Q: The target is flavodoxin: MKTAVIYWSGTGNTEAMANAVAEGSGVTAVQVSSFEGDVSEFDALALGCPAMGAEELEDTEFEPFFSGIEGKISGKKIALFGSYDWGDGEWMRLWAERVKSAGAEIVNGEGLIANNTPDDEAIAKCRELGKKLV
The starting minibinder is: SEEFFRRLVEFMERNVPLQEEMGLLTGEELAIAKNALKRAKALYGKGDYEAPETQAEVEKVLKDYYNTDKAAGAWPSKEALKEFKEITKFVEQ

Predicted starting complex, target first:
Amino acid sequence: MKTAVIYWSGTGNTEAMANAVAEGSGVTAVQVSSFEGDVSEFDALALGCPAMGAEELEDTEFEPFFSGIEGKISGKKIALFGSYDWGDGEWMRLWAERVKSAGAEIVNGEGLIANNTPDDEAIAKCRELGKKLV
Amino acid sequence: SEEFFRRLVEFMERNVPLQEEMGLLTGEELAIAKNALKRAKALYGKGDYEAPETQAEVEKVLKDYYNTDKAAGAWPSKEALKEFKEITKFVEQ
Repeated sequence: MKTAVIYWSGTGNTEAMANAVAEGSGVTAVQVSSFEGDVSEFDALALGCPAMGAEELEDTEFEPFFSGIEGKISGKKIALFGSYDWGDGEWMRLWAERVKSAGAEIVNGEGLIANNTPDDEAIAKCRELGKKLV
Repeated sequence: SEEFFRRLVEFMERNVPLQEEMGLLTGEELAIAKNALKRAKALYGKGDYEAPETQAEVEKVLKDYYNTDKAAGAWPSKEALKEFKEITKFVEQ
């Protein structure tokens, strides 16, 4: 199964999660701004983005990327992850709804969230999530 | 930036009184929102917008205000929520 881990991170919290997911999958995490591939090449995608503003994906790089691939992910296995400080994870629930509406399978149900800096338990969960994508 | 702090203060100056008037925030939630507005105004007046401590404090202000409004279901309109999203769209939540 060919897997990509693609993320955006401002503070580094989601980057730490992405690196752990990628370790679990045996790949290297790629910042969304550096991703040059075609998502149609992959059987599984792990996608990471923190909550921004009021329950939104990052607006300048990640949202354009995700909107651009929504028509290409039907039938794929998708893992979602990200960090937040305030709120209760609503951005992840809304994002999961978009993924399901696009016809993809979310392998981790409602997505994996970490409040602020991911602790050792959150990092371990990210590695286990990455193992599910191989 | 100065524009972010100005827009945040202007937004809260309009909406916190409106949230009170409409009964959307009361008691402790209202006190938290009023305190958050006071802190936002102090940060704007200070003028050190890119200083790490200013950035950290505004994130605490946003956390207090947003969590209070969300818990109370306190957005006065869809337009108010949309404006808040636009102001904060570059802030990591």

A: All structures and binding outcomes here are computational predictions, and none has been measured.

Q: Does K85L make the binder stick better?

A: No, predicted binding is far worse. K85, in binder helix 4, rests against target A54 and forms a salt bridge with target E56. Leucine cannot pair charges, which may be the cost, but the mutant has no reliable pose to inspect.

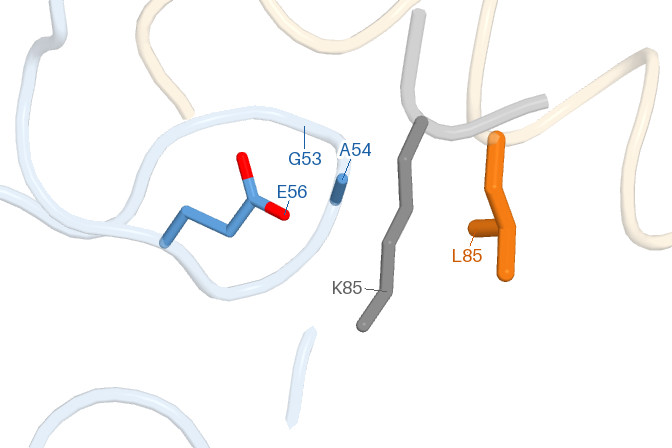
K85L beside target G53, A54 and E56, with the old side chain gray, the new one orange and target residues blue. Each close-up shows one of several predicted models, with close polar atoms joined by dashes; the description keeps to bonds found in a majority of the models.

Q: How does predicted affinity change with T88H?

A: It falls steeply. T88 in helix 4 sits against target G53. The mutant cannot be placed with confidence; a histidine ring may be too bulky so near the target's backbone.

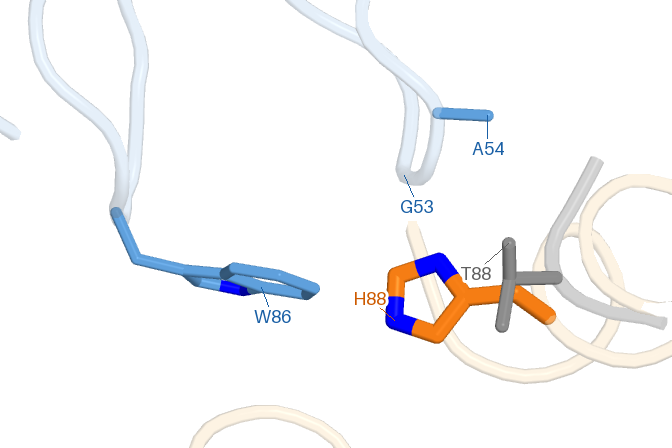
T88H with target G53, A54 and W86.

Q: Will K38E let the binder engage more strongly?

A: Yes, more strongly in the prediction, so K38E joins the baseline. Neither residue at this helix 2 position makes steady target contact. Elsewhere, binder K70 gains a salt bridge with target D88, while binder K85 trades its bridge for a hydrogen bond to the target's A54 backbone. These shifts offer no clear explanation.

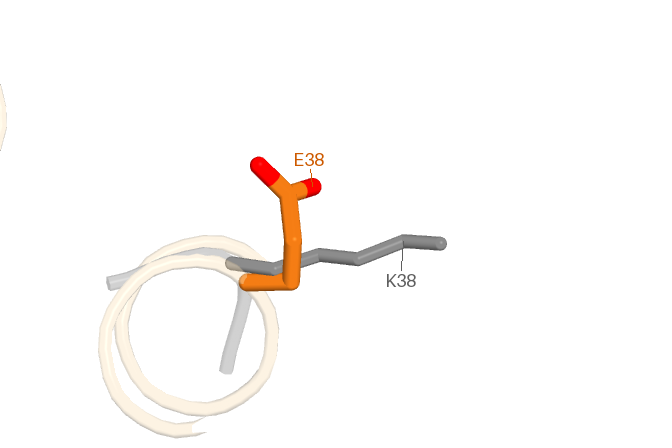
K38E, with no target residue close enough to draw.

Q: What is the expected outcome of K63M?

A: Probably much diminished binding. K63 in helix 3 lies against target W86 and forms a salt bridge with target D85. Methionine keeps a long side chain but gives no dependable pose, suggesting that the charge matters.

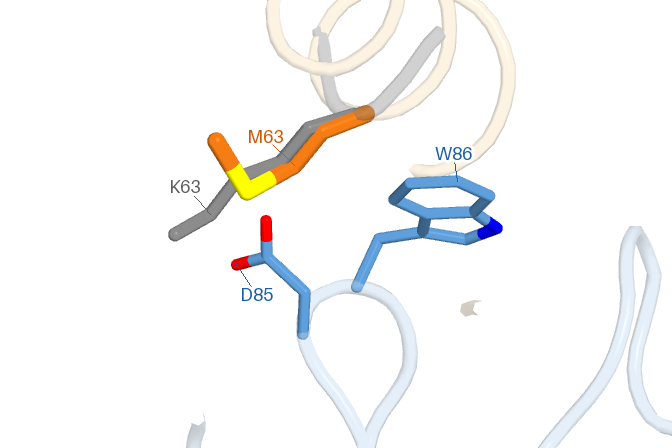
K63M overlaid on the baseline pose, with target D85 and W86.

Q: With Q93M, is binding tightened or loosened?

A: Greatly loosened, by the look of the prediction. Q93, the binder's last residue, hydrogen-bonds to the backbone of target G53, D85 and W86. Methionine lies along target A51 through E55 and W86, and still bonds through its own backbone. The missing side-chain amide is the likely cost.

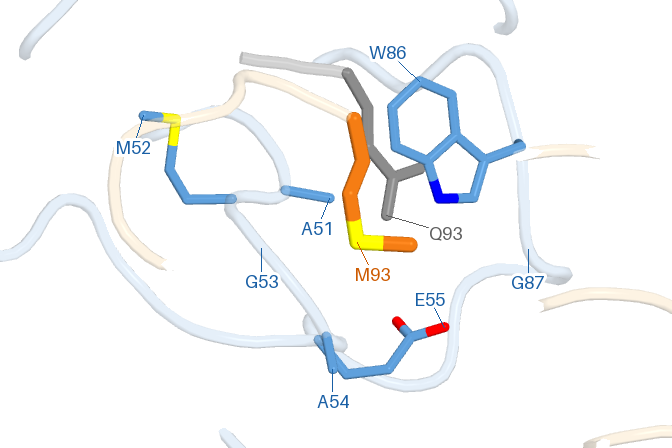
Q93M among target A51 through E55, W86 and G87.

Q: Does F90H retain, exceed or fall short of the baseline's binding?

A: It is predicted to exceed it, and is carried forward with K38E. F90, in the binder's tail loop, leans on target T60, whereas histidine only grazes target M52. A more polar ring may suit this spot, though the contacts do not explain the gain.

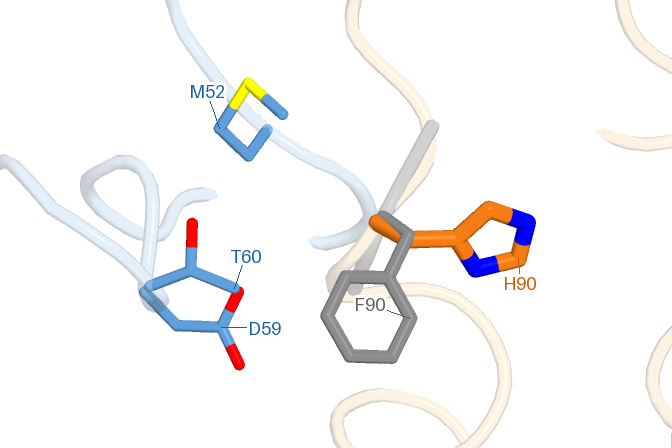
F90H with target M52, D59 and T60.

Q: Does E59I improve the binder's hold?

A: No, modelled binding is worse. Binder E59 in helix 3 only brushes target W86. Isoleucine makes fuller contact with that ring, but binder K85 loses its hydrogen bond to target A54. The extra nonpolar contact apparently does not repay what is lost.

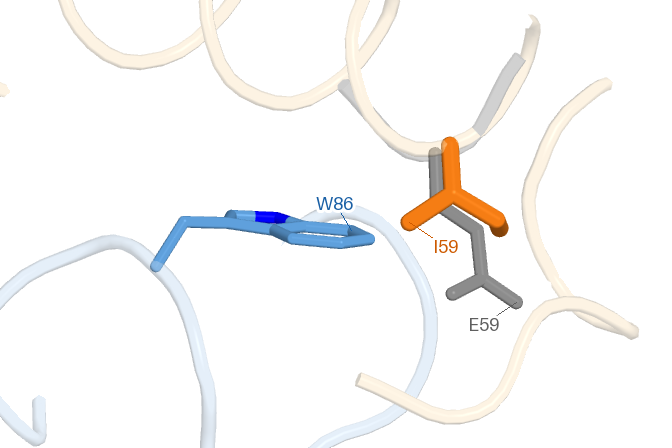
E59I beside target W86.

Q: What happens to predicted affinity with L62F?

A: It drops sharply. Both side chains reach target W86 from helix 3. With phenylalanine, however, binder Y66 loses contact with target E55, and binder N67 switches its hydrogen bond from target G87 to W86. The larger ring may disturb its neighbours' fit.

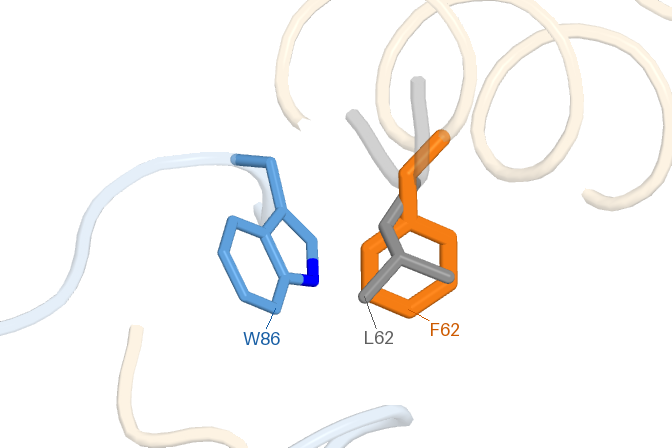
L62F beside target W86.

Q: Will Q93R engage the target more strongly?

A: No, far less strongly in the prediction. Glutamine fits among target A51, Y84, D85 and W86, while arginine yields no trustworthy placement. Its longer, charged side chain probably cannot reproduce the amide's bonds to the target backbone.

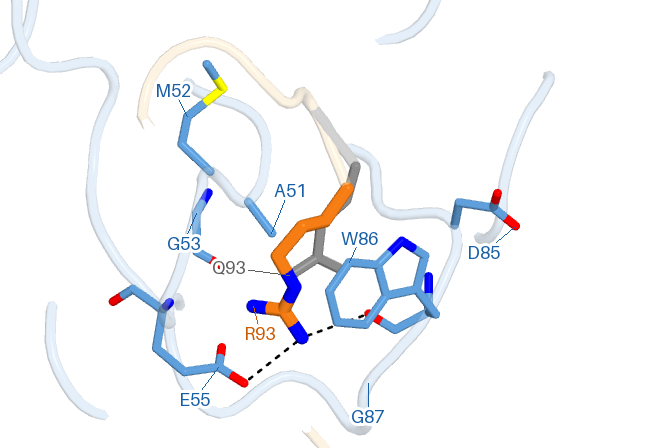
Q93R with target residues including A51, G53, D85 and W86.

Q: What is expected from Q93M now that the baseline carries F90H?

A: Probably much weaker binding again. Methionine spreads along target A51 through E55 as before, without glutamine's side-chain hydrogen bonds. Binder H90 gains a hydrogen bond to target D59, but binder V91 leaves target W86.

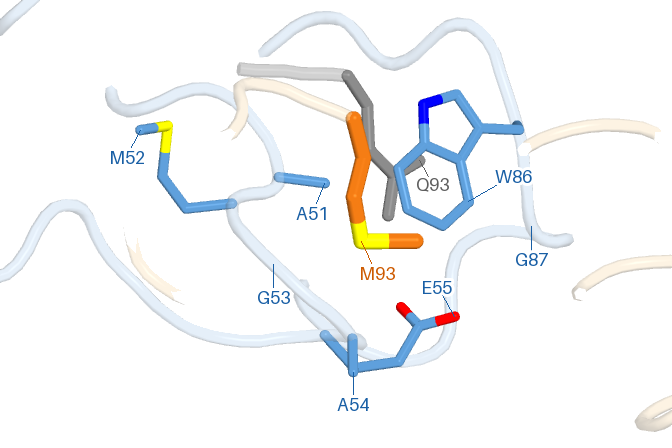
Q93M among target A51 through E55, W86 and G87.

Q: Does T88V tighten or loosen binding?

A: It loosens predicted binding greatly. Threonine now only skims target G53 and A54. Valine settles against G53, while binder Y66 and F84 lose contact with target A54. Since valine is about threonine's size and histidine also fares badly, the position seems to need something both small and polar.

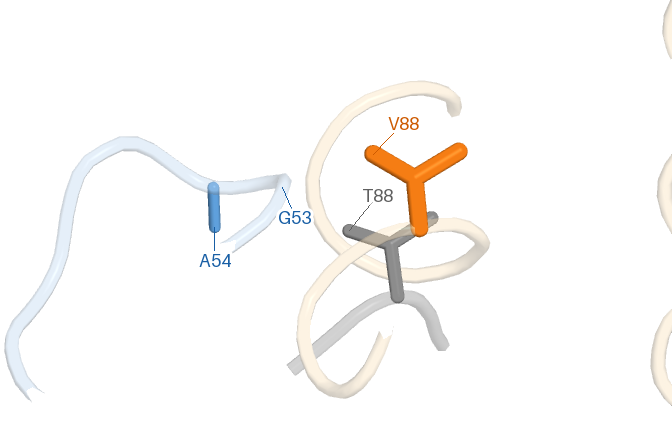
T88V with target G53 and A54.

Q: Does D69V match, exceed or fall short of the baseline?

A: It exceeds it in predicted binding, and joins K38E and F90H. Neither residue at this helix 3 position steadily touches the target. Neighbouring binder K70 is no longer close to the like charge of target R93, so reduced repulsion may contribute.

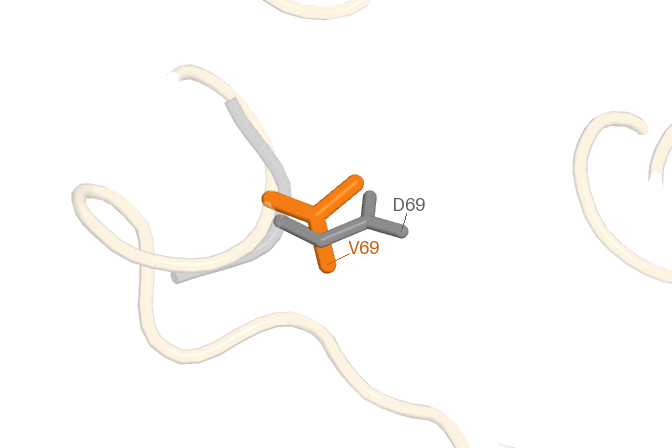
D69V, with no target residue close enough to draw.

Q: Does F84M make the binder stick better?

A: No, computed binding is worse. F84 in helix 4 rests on target A54, which methionine hardly reaches. Binder T88 and H90 gain hydrogen bonds to the target, but these seemingly cannot replace the flat ring's contact.

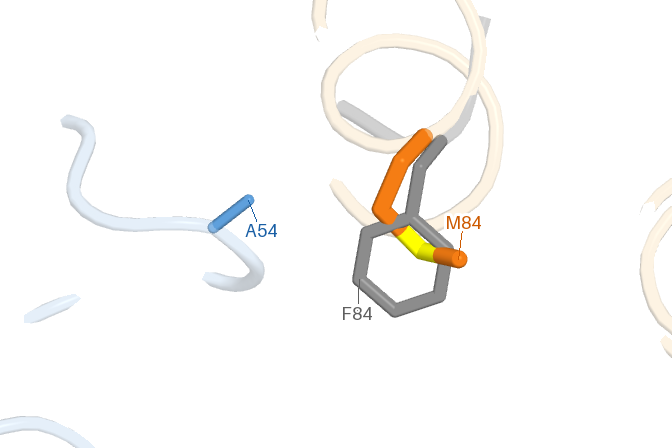
F84M beside target A54.

Q: How does predicted affinity respond to L62V?

A: It falls a long way. Valine still touches target W86, so the contacts do not account for the loss. Taken with L62F, this suggests that leucine's size and shape matter beyond being nonpolar.

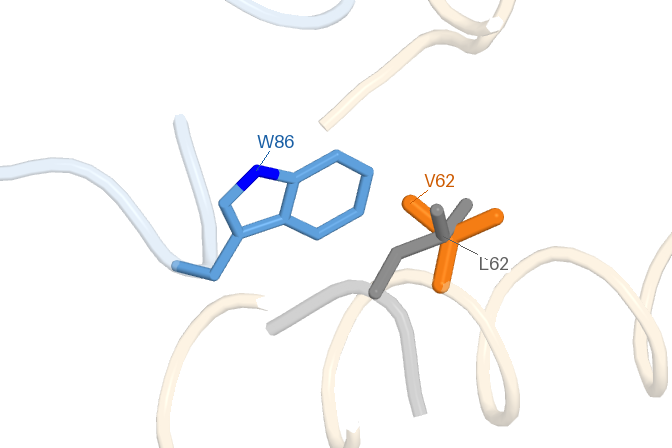
L62V beside target W86.

Q: Will Y66R give stronger engagement?

A: No, it is predicted to be far weaker. Y66 in helix 3 lies against target A54, E55 and W86 and hydrogen-bonds to E55. Arginine keeps only W86, and binder L62, N67 and K70 lose their respective contacts with target W86, G87 and E90. Positive charge seems a poor substitute for tyrosine's ring and hydroxyl, even beside a glutamate.

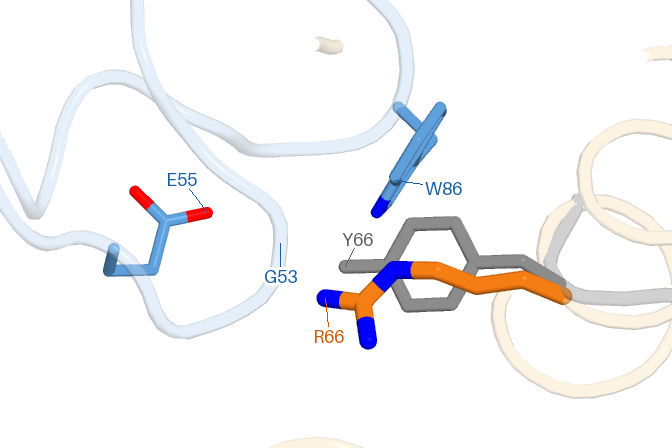
Y66R with target G53, E55 and W86, the baseline binder overlaid on the mutant's pose.

Q: What is the expected outcome of Y66M?

A: Probably greatly diminished binding. No convincing bound arrangement emerges. Methionine offers neither a flat ring against target W86 nor a hydroxyl for target E55, again pointing to a need for tyrosine's combination.

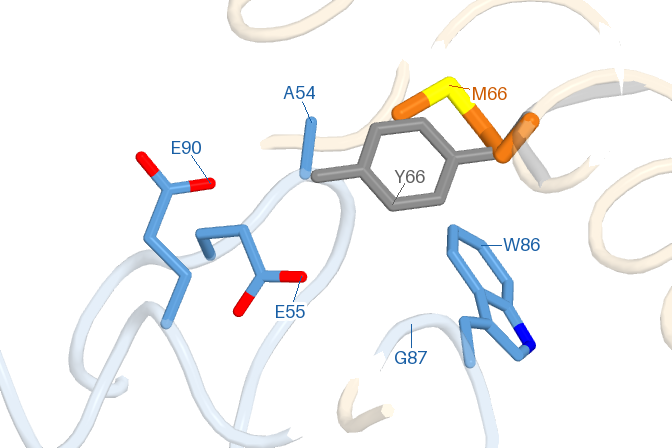
Y66M overlaid on the baseline pose, with target A54, E55, W86, G87 and E90.

Q: With Q93V, is binding tightened or loosened?

A: Much loosened, according to the prediction. Valine still touches target Y84 and D85 but loses all of glutamine's hydrogen bonds. As with methionine and arginine, the absent amide is the likely reason.

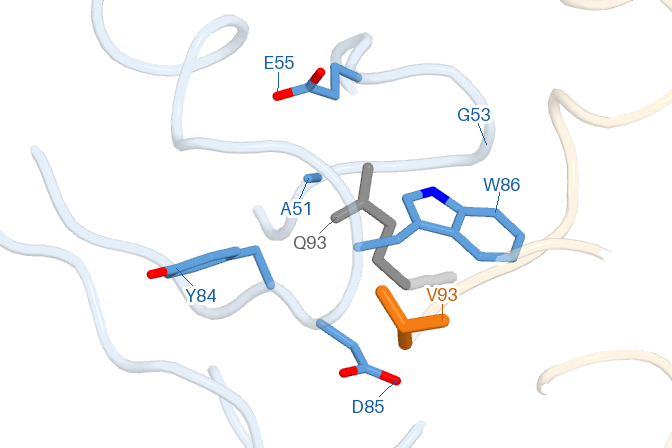
Q93V with target A51, G53, E55, Y84, D85 and W86.

Q: Does N67R retain, exceed or fall short of the baseline's binding?

A: It retains about the same predicted binding, and the baseline keeps asparagine. N67 in helix 3 hydrogen-bonds to the backbone of target G87. Arginine instead leans on target W86 while binder Q93 picks up a bond to G87, plausibly an even trade.

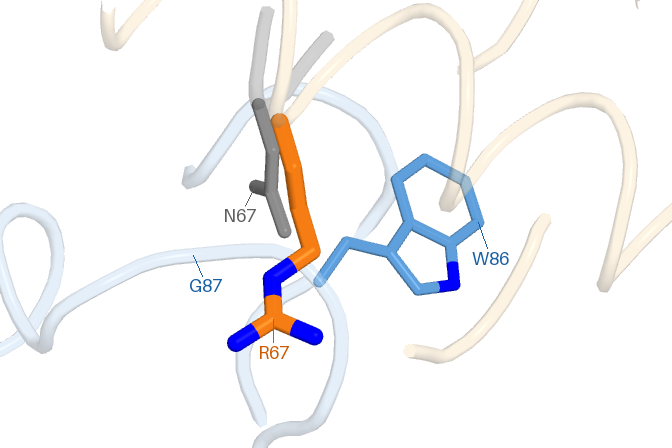
N67R with target W86 and G87.

Q: Which design is best overall?

A: K38E/D69V/F90H, whose modelled interface is confident and whose predicted binding is far better than the start's: SEEFFRRLVEFMERNVPLQEEMGLLTGEELAIAKNALERAKALYGKGDYEAPETQAEVEKVLKDYYNTVKAAGAWPSKEALKEFKEITKHVEQ

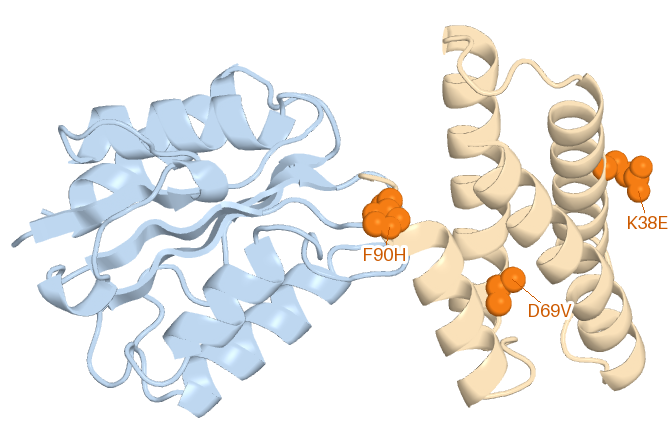
The whole complex, with the target pale blue, the binder pale orange and the K38E/D69V/F90H side chains as orange spheres.

Q: What does this target want from a binder?

A: The predictions favor a tail that hydrogen-bonds to the target's loop backbones. Binder Q93 supplies an amide for target G53, D85 and W86. Binder V91 bonds to target G53 and binder E92 to target G10 and T11, though neither is varied here.

Around target W86, they favor leucine at binder position 62, lysine at 63 to pair with target D85, and tyrosine at 66 to reach target E55. Position 67 accepts asparagine or arginine. Along target G53 to E56, helix 4 does best with an aromatic ring at 84, lysine at 85 and a small, polar threonine at 88.

The predicted gains come from binder E38, V69 and H90, which have little or no target contact. At the interface itself, the predictions argue against resizing L62, removing the rings of Y66 or F84, putting bulkier residues at 88 or 93, and trading the lysine charges or the glutamine amide for nonpolar contact.